The target is a WbqC-like protein from the PVC group.

Target sequence: MTCVAGHQPNLYPYGGFFAKAASVDVFVIVDNTQYVKKEYHNRNRIRMSDGSVQWLSIPVKNSGRYKQAINAVEIDNSKNWRHVHERTLFLNYKKAEHFDFFYPRIEEMLRREWVMLADFNISFIRMCFDMLEIRTPLKVASSEGISGASTLLILDICRKTGSESYLHGKHSADYVDFDLLGSAGVRNRIQDYSACPYGQPAGGFAPNLSIIDIFFNCGPMSRELVMKGNSIRELSGPAL

Starting nanobody, numbered sequentially along the chain: EVQLVESGGGLVQAGGSLRLSCVASGIDVSKVIMAWYRQPPGNERDWVATIYQSRSLYADSVKGRFTVSRDNAKNTLYLQMNSLEPEDTATYYCWDSRTRIWGQGTLVTVSS

Structure prediction before any mutation:
């Protein structure tokens, strides 16, 4: 039974994103839904050296571009965001145990020229698949002809990938009609991701930050840590 | 006290191969993060590859063409470079995380 999951291409995604990807047979990047500026499409959180949690954001061209799709979002390269990201990561993570293991890789990415937000996000996600030894085939919804919204999008993902099972996020009940999917022959699974604590130089533990925080602090052990926080449950068939 | 000595550079035609060596003394290459960097003419030093424990990481521009390895008995780091392109022309340096020092480098020139 082939299981699939889909996810919008978030900037610098958290560990649960990758735990989900590692737990399915096919992973679909949903690049063709609406960009929303207060979501994680162009920003995510990191831990600063003073212990605070702050946003790291890519500036985007959104003025006058009402309801643009994620894959149509252009980066605002009039802002020096690549340098800002490089310096912020260097200054706040240079004392992390595994800084030298990961920093050159992200620095190399940030020094390249990027035009489209989704291209950067997908390239970063592919790098993370390599870093975390995730062998799951990664597909892009727009390239696969996958379309629709909400529950119908999930159904189309299942149809276009030949999958009989779908792995949902923890909060999917807010917007997914599980009974509709069940009636269409889709077996529903729910991911329950709970971040396992790890050492952060500032002390304490801030959970669910960008995967960047895990790579800098955990290095080669990052896959093991990410997967340890992951659990999956089967939903019952449709209510009768 | 730590020395890193690169060798194996030279002139090669596009599509060719070279193997670089970095002989280390004063550190144990198996116990630190070791890396290759390169500096193209007139440019800044760029990261190429890292090896640490059982993991190797590569810059996107070299992935699939270059392989980093080490021989712990010889305390030596290697870079196998295949399918060379003119854009690979650079002085190649090895580097270690403990001391953060550079070797003298070895020049690779890839002609079209």
């Amino acid at each position: 039974m082939t299981c699939v999951a889909g996810h919008q291409p978030n900037l610098y995604p958290y560990g649960g994103f990758f735990a989900k990807a590692a737990s399915v047979d096919v992973f679909v990047i949903v690049d063709n839904t609406q960009y929303v500026k207060k979501e994680y499409h162009n920003r995510n959180r990191i831990r600063m050296s003073d212990g605070s949690v702050q946003w790291l954001s890519i500036p985007v061209k959104n003025s006058g571009r009402y309801k643009q799709a994620i894959n149509a979002v252009e980066i605002d390269n009039s802002k020096n965001w690549r340098h800002v990201h490089e310096r912020t990561l260097f200054l706040n993570y240079k004392k992390a145990e595994h800084f030298d293991f990961f920093y050159p890789r992200i620095e190399e990415m940030l020094r390249r020229e990027w035009v489209m937000l989704a291209d950067f996000n997908i390239s970063f996600i592919r790098m993370c698949f390599d870093m975390l030894e995730i062998r799951t085939p990664l597909k892009v919804a727009s390239s696969e002809g996958i379309s629709g919204a909400s529950t119908l999008l999930i159904l189309d993902i299942c149809r276009k990938t030949g999958s009989e099972s779908y792995l949902h996020g923890k909060h999917s009940a807010d917007y997914v009609d599980f009974d509709l999917l069940g009636s269409a022959g889709v077996r529903n699974r729910i991911q329950d991701y709970s971040a396992c604590p790890y050492g952060q130089p500032a002390g304490g533990f801030a959970p669910n930050l960008s995967i960047i925080d895990i790579f800098f602090n955990c290095g080669p052990m990052s896959r093991e840590l990410v997967m340890k926080g992951n659990s999956i449950r089967e939903l019952s068939g449709p209510a009768l | 006290e730590v020395q890193l000595v690169e060798s194996g550079g030279g002139l090669v035609q596009a599509g060719g191969s070279l193997r670089l060596s970095c002989v280390a003394s004063g550190i144990d290459v198996s116990k630190v993060i070791m890396a290759w960097y390169r500096q193209p003419p007139g440019n800044e030093r760029d990261w190429v590859a890292t090896i640490y424990q059982s993991r190797s990481l590569y810059a996107d521009s070299v992935k699939g063409r270059f392989t980093v390895s080490r021989d712990n008995a010889k305390n030596t780091l290697y870079l196998q470079m295949n399918s060379l392109e003119p854009e690979d022309t650079a002085t190649y340096y090895c580097w270690d995380s403990r001391t953060r020092i550079w070797g003298q480098g070895t020049l690779v020139t890839v002609s079209s």

All structures and binding outcomes here came from computational prediction, and none was measured experimentally.

The first step replaced I with F at position 33, in the binder's CDR1. Predicted binding was far weaker. I33 had rested against the target's D100 and F101, and with F in its place the complex could no longer be modelled with confidence. The ring was probably too bulky for that space, so the starting sequence remained the working design.

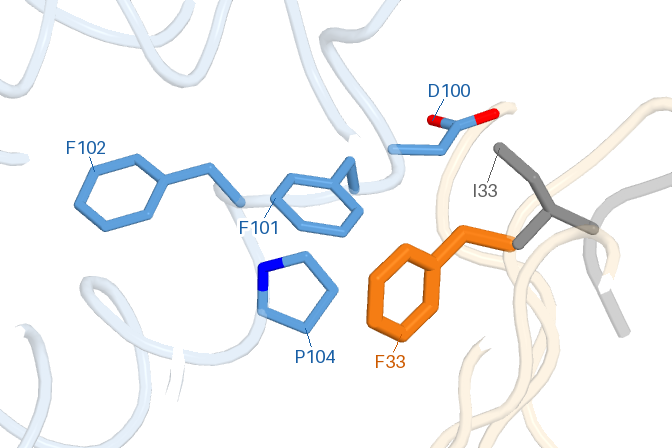
I to F at position 33, with the old side chain in gray, the new one in orange and target D100, F101, F102 and P104 in blue. Throughout, dashed lines are the polar contacts of just the one model drawn; the text counts only contacts that most of the models share.

Next came two CDR2 replacements together, Y to E at position 58 and A to Y at position 59. The pair scored far below the working design and was dropped. The backbone of Y58 had hydrogen-bonded to target R105, and A59 had touched target E108. The variant had no reliable binding geometry. Added negative charge or added bulk could have been responsible, but this step could not separate them.

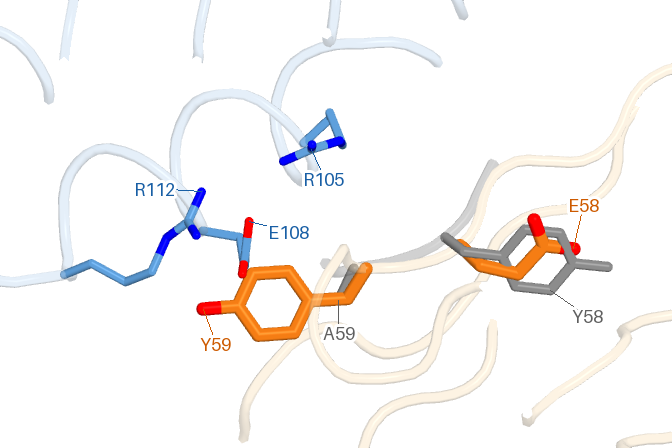
Y to E at position 58 and A to Y at position 59, laid onto the earlier pose beside target R105, E108 and R112.

In CDR3, S to R at position 97 was predicted to be deleterious. The arginine kept the serine's contact with target D100 and added a salt bridge to it. Elsewhere, though, binder Y52 lost target P220, and binder R55 lost its packing against target E133 and its hydrogen bond to the D130 backbone. Accommodating the long side chain may have cost more than the new charge pair gave, and S97 stayed.

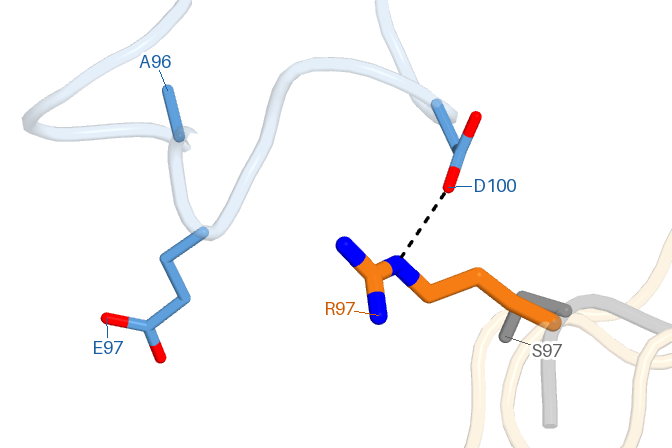
S to R at position 97, with target A96, E97 and D100.

Replacing R with M at position 55, in CDR2, left predicted affinity about the same. R55 had contacted target F101, formed a salt bridge with E133 and hydrogen-bonded to the backbones of D130 and M131. Methionine gave up the polar interactions and lay against F101 and P220, while binder Y52 gained a contact with target H98. Nonpolar packing seemed to make up for the loss, but the working design did not change.

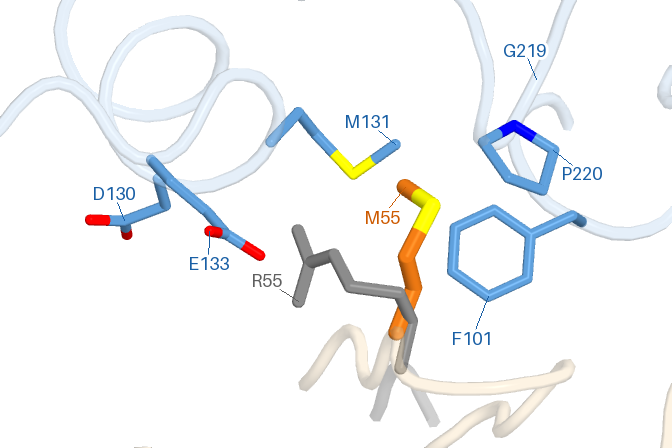
R to M at position 55, with target F101, D130, M131, E133, G219 and P220.

With S to F at position 56, also in CDR2, predicted affinity fell. Neither side chain made a lasting contact with the target, but hydrogen bonds on either side disappeared: binder R55 to the target D130 backbone, and the binder Y58 backbone to target R105. The large ring may have disturbed the loop while offering nothing in return, and it was discarded.

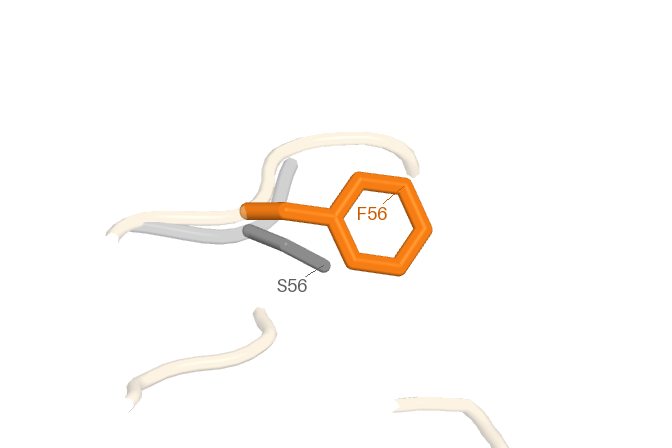
S to F at position 56, with no target residue close enough to be drawn.

The following step combined T to S at position 50 with R to M at position 55, both in CDR2. Predicted binding was stronger, and this became the working design. T50 had made no consistent target contact, whereas S50 met F101. M55 again exchanged the arginine's polar bonds for packing, this time with target F101, F102 and P220. Binder Y52 gained target H98, and binder S97 lost target D100.

Since M55 alone had been neutral, the gain pointed to S50, either by itself or in partnership with M55. Removing threonine's methyl group may have let the F101 ring settle closer.

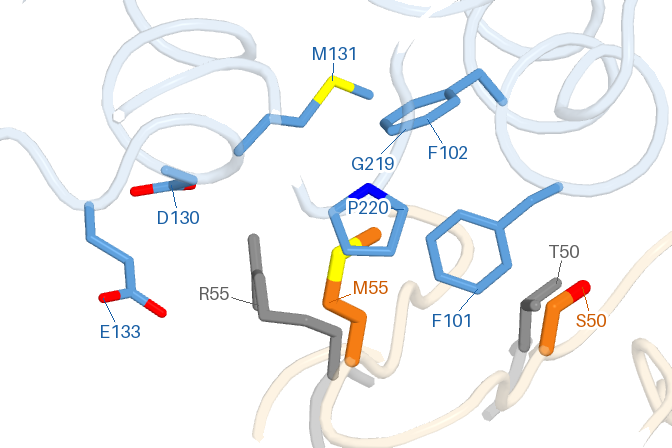
T to S at position 50 and R to M at position 55, with target F101, F102, D130, M131, E133, G219 and P220.

Y to E at position 58, now tried alone, was expected to reduce affinity sharply. The backbone hydrogen bond to target R105 vanished, the binder shifted on the target, and its M55 and L57 both lost target F102. The original bond had not involved the side chain, so the tyrosine probably helped indirectly by holding CDR2 in shape, and it was retained. This replacement could have accounted for the earlier pair's result, leaving the effect of Y59 unknown.

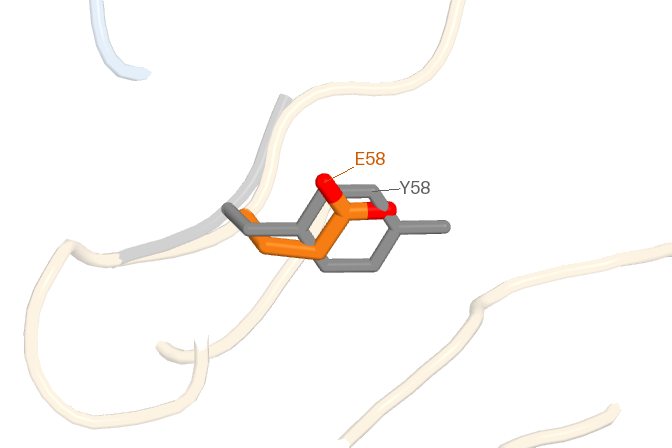
Y to E at position 58, with the old binder laid onto the new pose and no target residue close enough to be drawn.

Back in CDR1, I to V at position 33 was predicted to be beneficial and was carried forward. Valine touched the same target residues, D100 and F101. Binder S97 regained D100, although binder Y52 lost target P220 and binder D60 lost a backbone hydrogen bond to target E108. That mixed exchange did not clearly explain the gain, but the trend across F, I and V suggested a tight space suited to a smaller side chain.

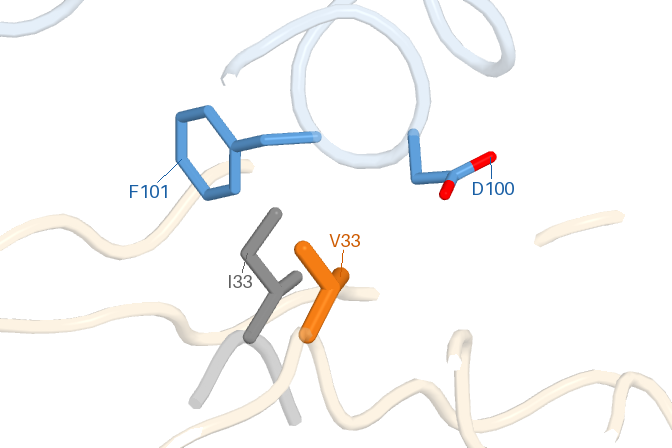
I to V at position 33, with target D100 and F101.

Predicted affinity fell steeply after R to N at the binder's position 100, in CDR3. The arginine had formed a salt bridge with the target's D100, and the variant gave no dependable model of the complex. Asparagine is shorter and uncharged, so the likely cause was the loss of that charge pair. R100 stayed.

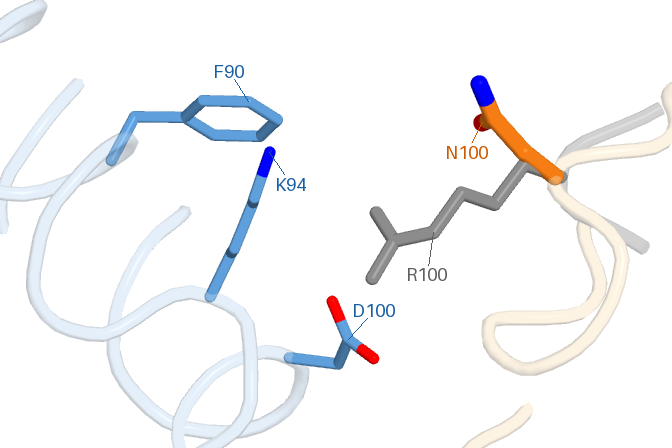
R to N at binder position 100, laid onto the earlier pose beside target F90, K94 and D100.

S to V at position 50 scored far below the working design and was not kept. S50 had sat against target F101, but with valine the binder could not be placed confidently. Size alone was an incomplete explanation, because the similarly shaped threonine had been tolerated in the starting design. Valine also lacks a hydroxyl, so the site may have favored a side chain that was both small and polar.

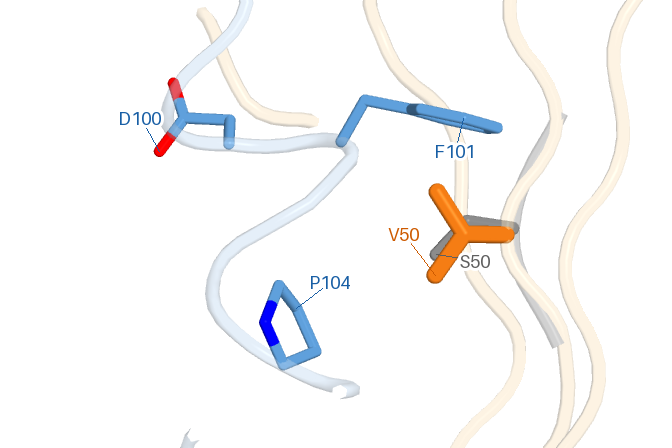
S to V at position 50, laid onto the earlier pose beside target D100, F101 and P104.

The replacement of Y with H at position 52, in CDR2, was predicted to be neutral. Tyrosine had contacted target H98 and F101. Histidine kept only F101, while binder A59 picked up contact with target E108. A smaller aromatic ring apparently sufficed against F101, but with no advantage to it, the working design kept Y52.

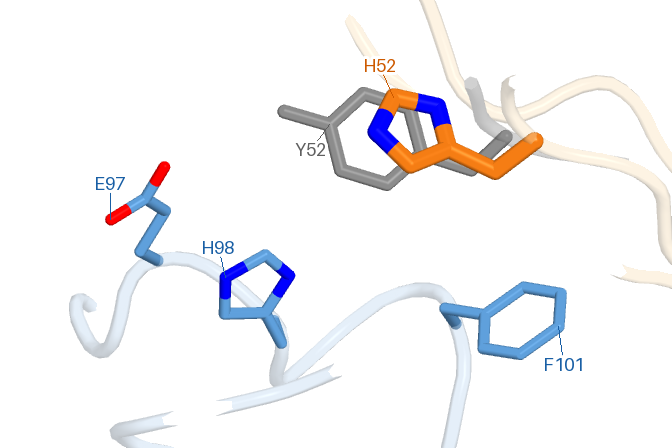
Y to H at position 52, with target E97, H98 and F101.

A to S at position 59 was expected to enhance affinity. Alanine had only grazed target E108, whereas serine hydrogen-bonded to it, and the neighboring binder D60 recovered its backbone hydrogen bond to the same residue. A hydroxyl plausibly suited this spot because it gave the glutamate a partner while adding little bulk. S59 joined the working design.

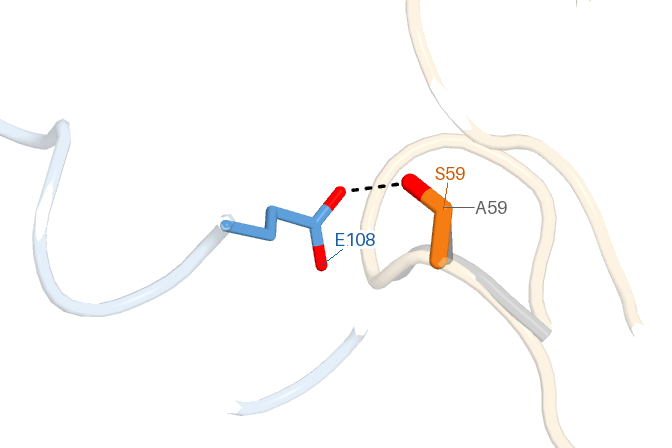
A to S at position 59, with target E108.

For S to T at position 56, predicted binding was essentially unchanged. Both residues only brushed target F101, so the extra methyl group had little to engage. This peripheral position seemed to accept a small change more readily than the earlier phenylalanine, and S56 remained.

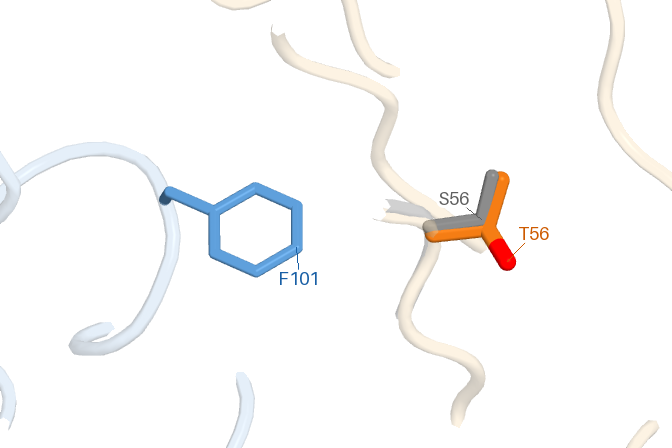
S to T at position 56, with target F101.

Y to P at position 52 was predicted to be strongly deleterious. In the working design, Y52 hydrogen-bonded to target E97 and lay against H98 and F101. With proline, no trustworthy arrangement of the complex emerged. Unlike histidine, proline offers no aromatic ring and also restricts the backbone, and either feature could have undermined CDR2. The replacement was dropped.

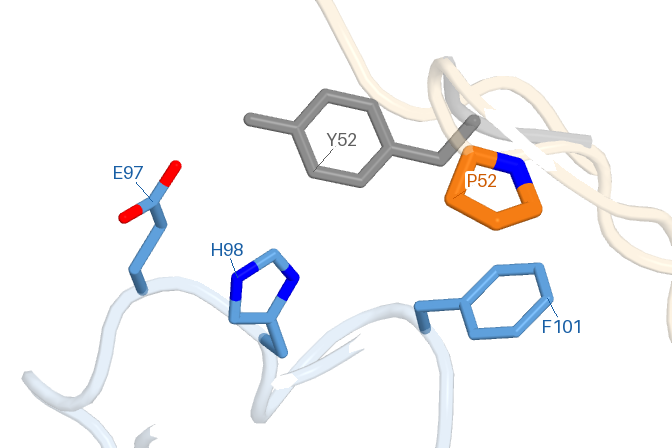
Y to P at position 52, laid onto the earlier pose beside target E97, H98 and F101.

The best design overall carried I to V at position 33, T to S at position 50, R to M at position 55 and A to S at position 59. Its predicted binding was far stronger than that of the starting nanobody, and its interface was modelled with confidence.

Final sequence: EVQLVESGGGLVQAGGSLRLSCVASGIDVSKVVMAWYRQPPGNERDWVASIYQSMSLYSDSVKGRFTVSRDNAKNTLYLQMNSLEPEDTATYYCWDSRTRIWGQGTLVTVSS

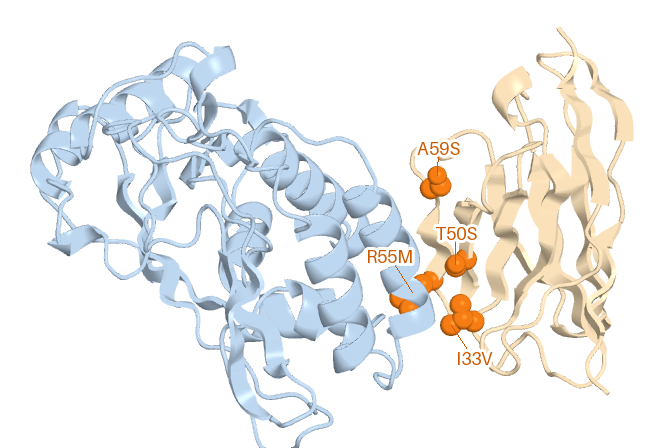
The whole final complex, with the target in pale blue, the binder in pale orange and the side chains that differ from the start as orange spheres.

Taken together, the predictions favored a close fit around the target's F101, supplied by binder V33, S50, Y52, M55 and L57. They preferred a compact nonpolar side chain at 33, a small hydroxyl-bearing one at 50 and an aromatic ring at 52. Methionine at 55 extended the packing to target F102, G219 and P220, although on its own it only matched arginine.

Around that center, the predictions favored polar partners for the target's charges: binder R100 for target D100, and a serine at binder position 59 for target E108. Binder D60 paired with target R105 and R112, and binder K63 with target D130, while binder W47 covered target P104 and R105 and binder W95 met target D100. Those four binder residues, like L57, were never varied, so their importance was untested.

The predictions argued against bulky replacements at binder positions 33, 56 and 97, even one that added a salt bridge. They also disfavored valine at 50, proline at 52, glutamate in place of Y58, and asparagine in place of the binder's R100.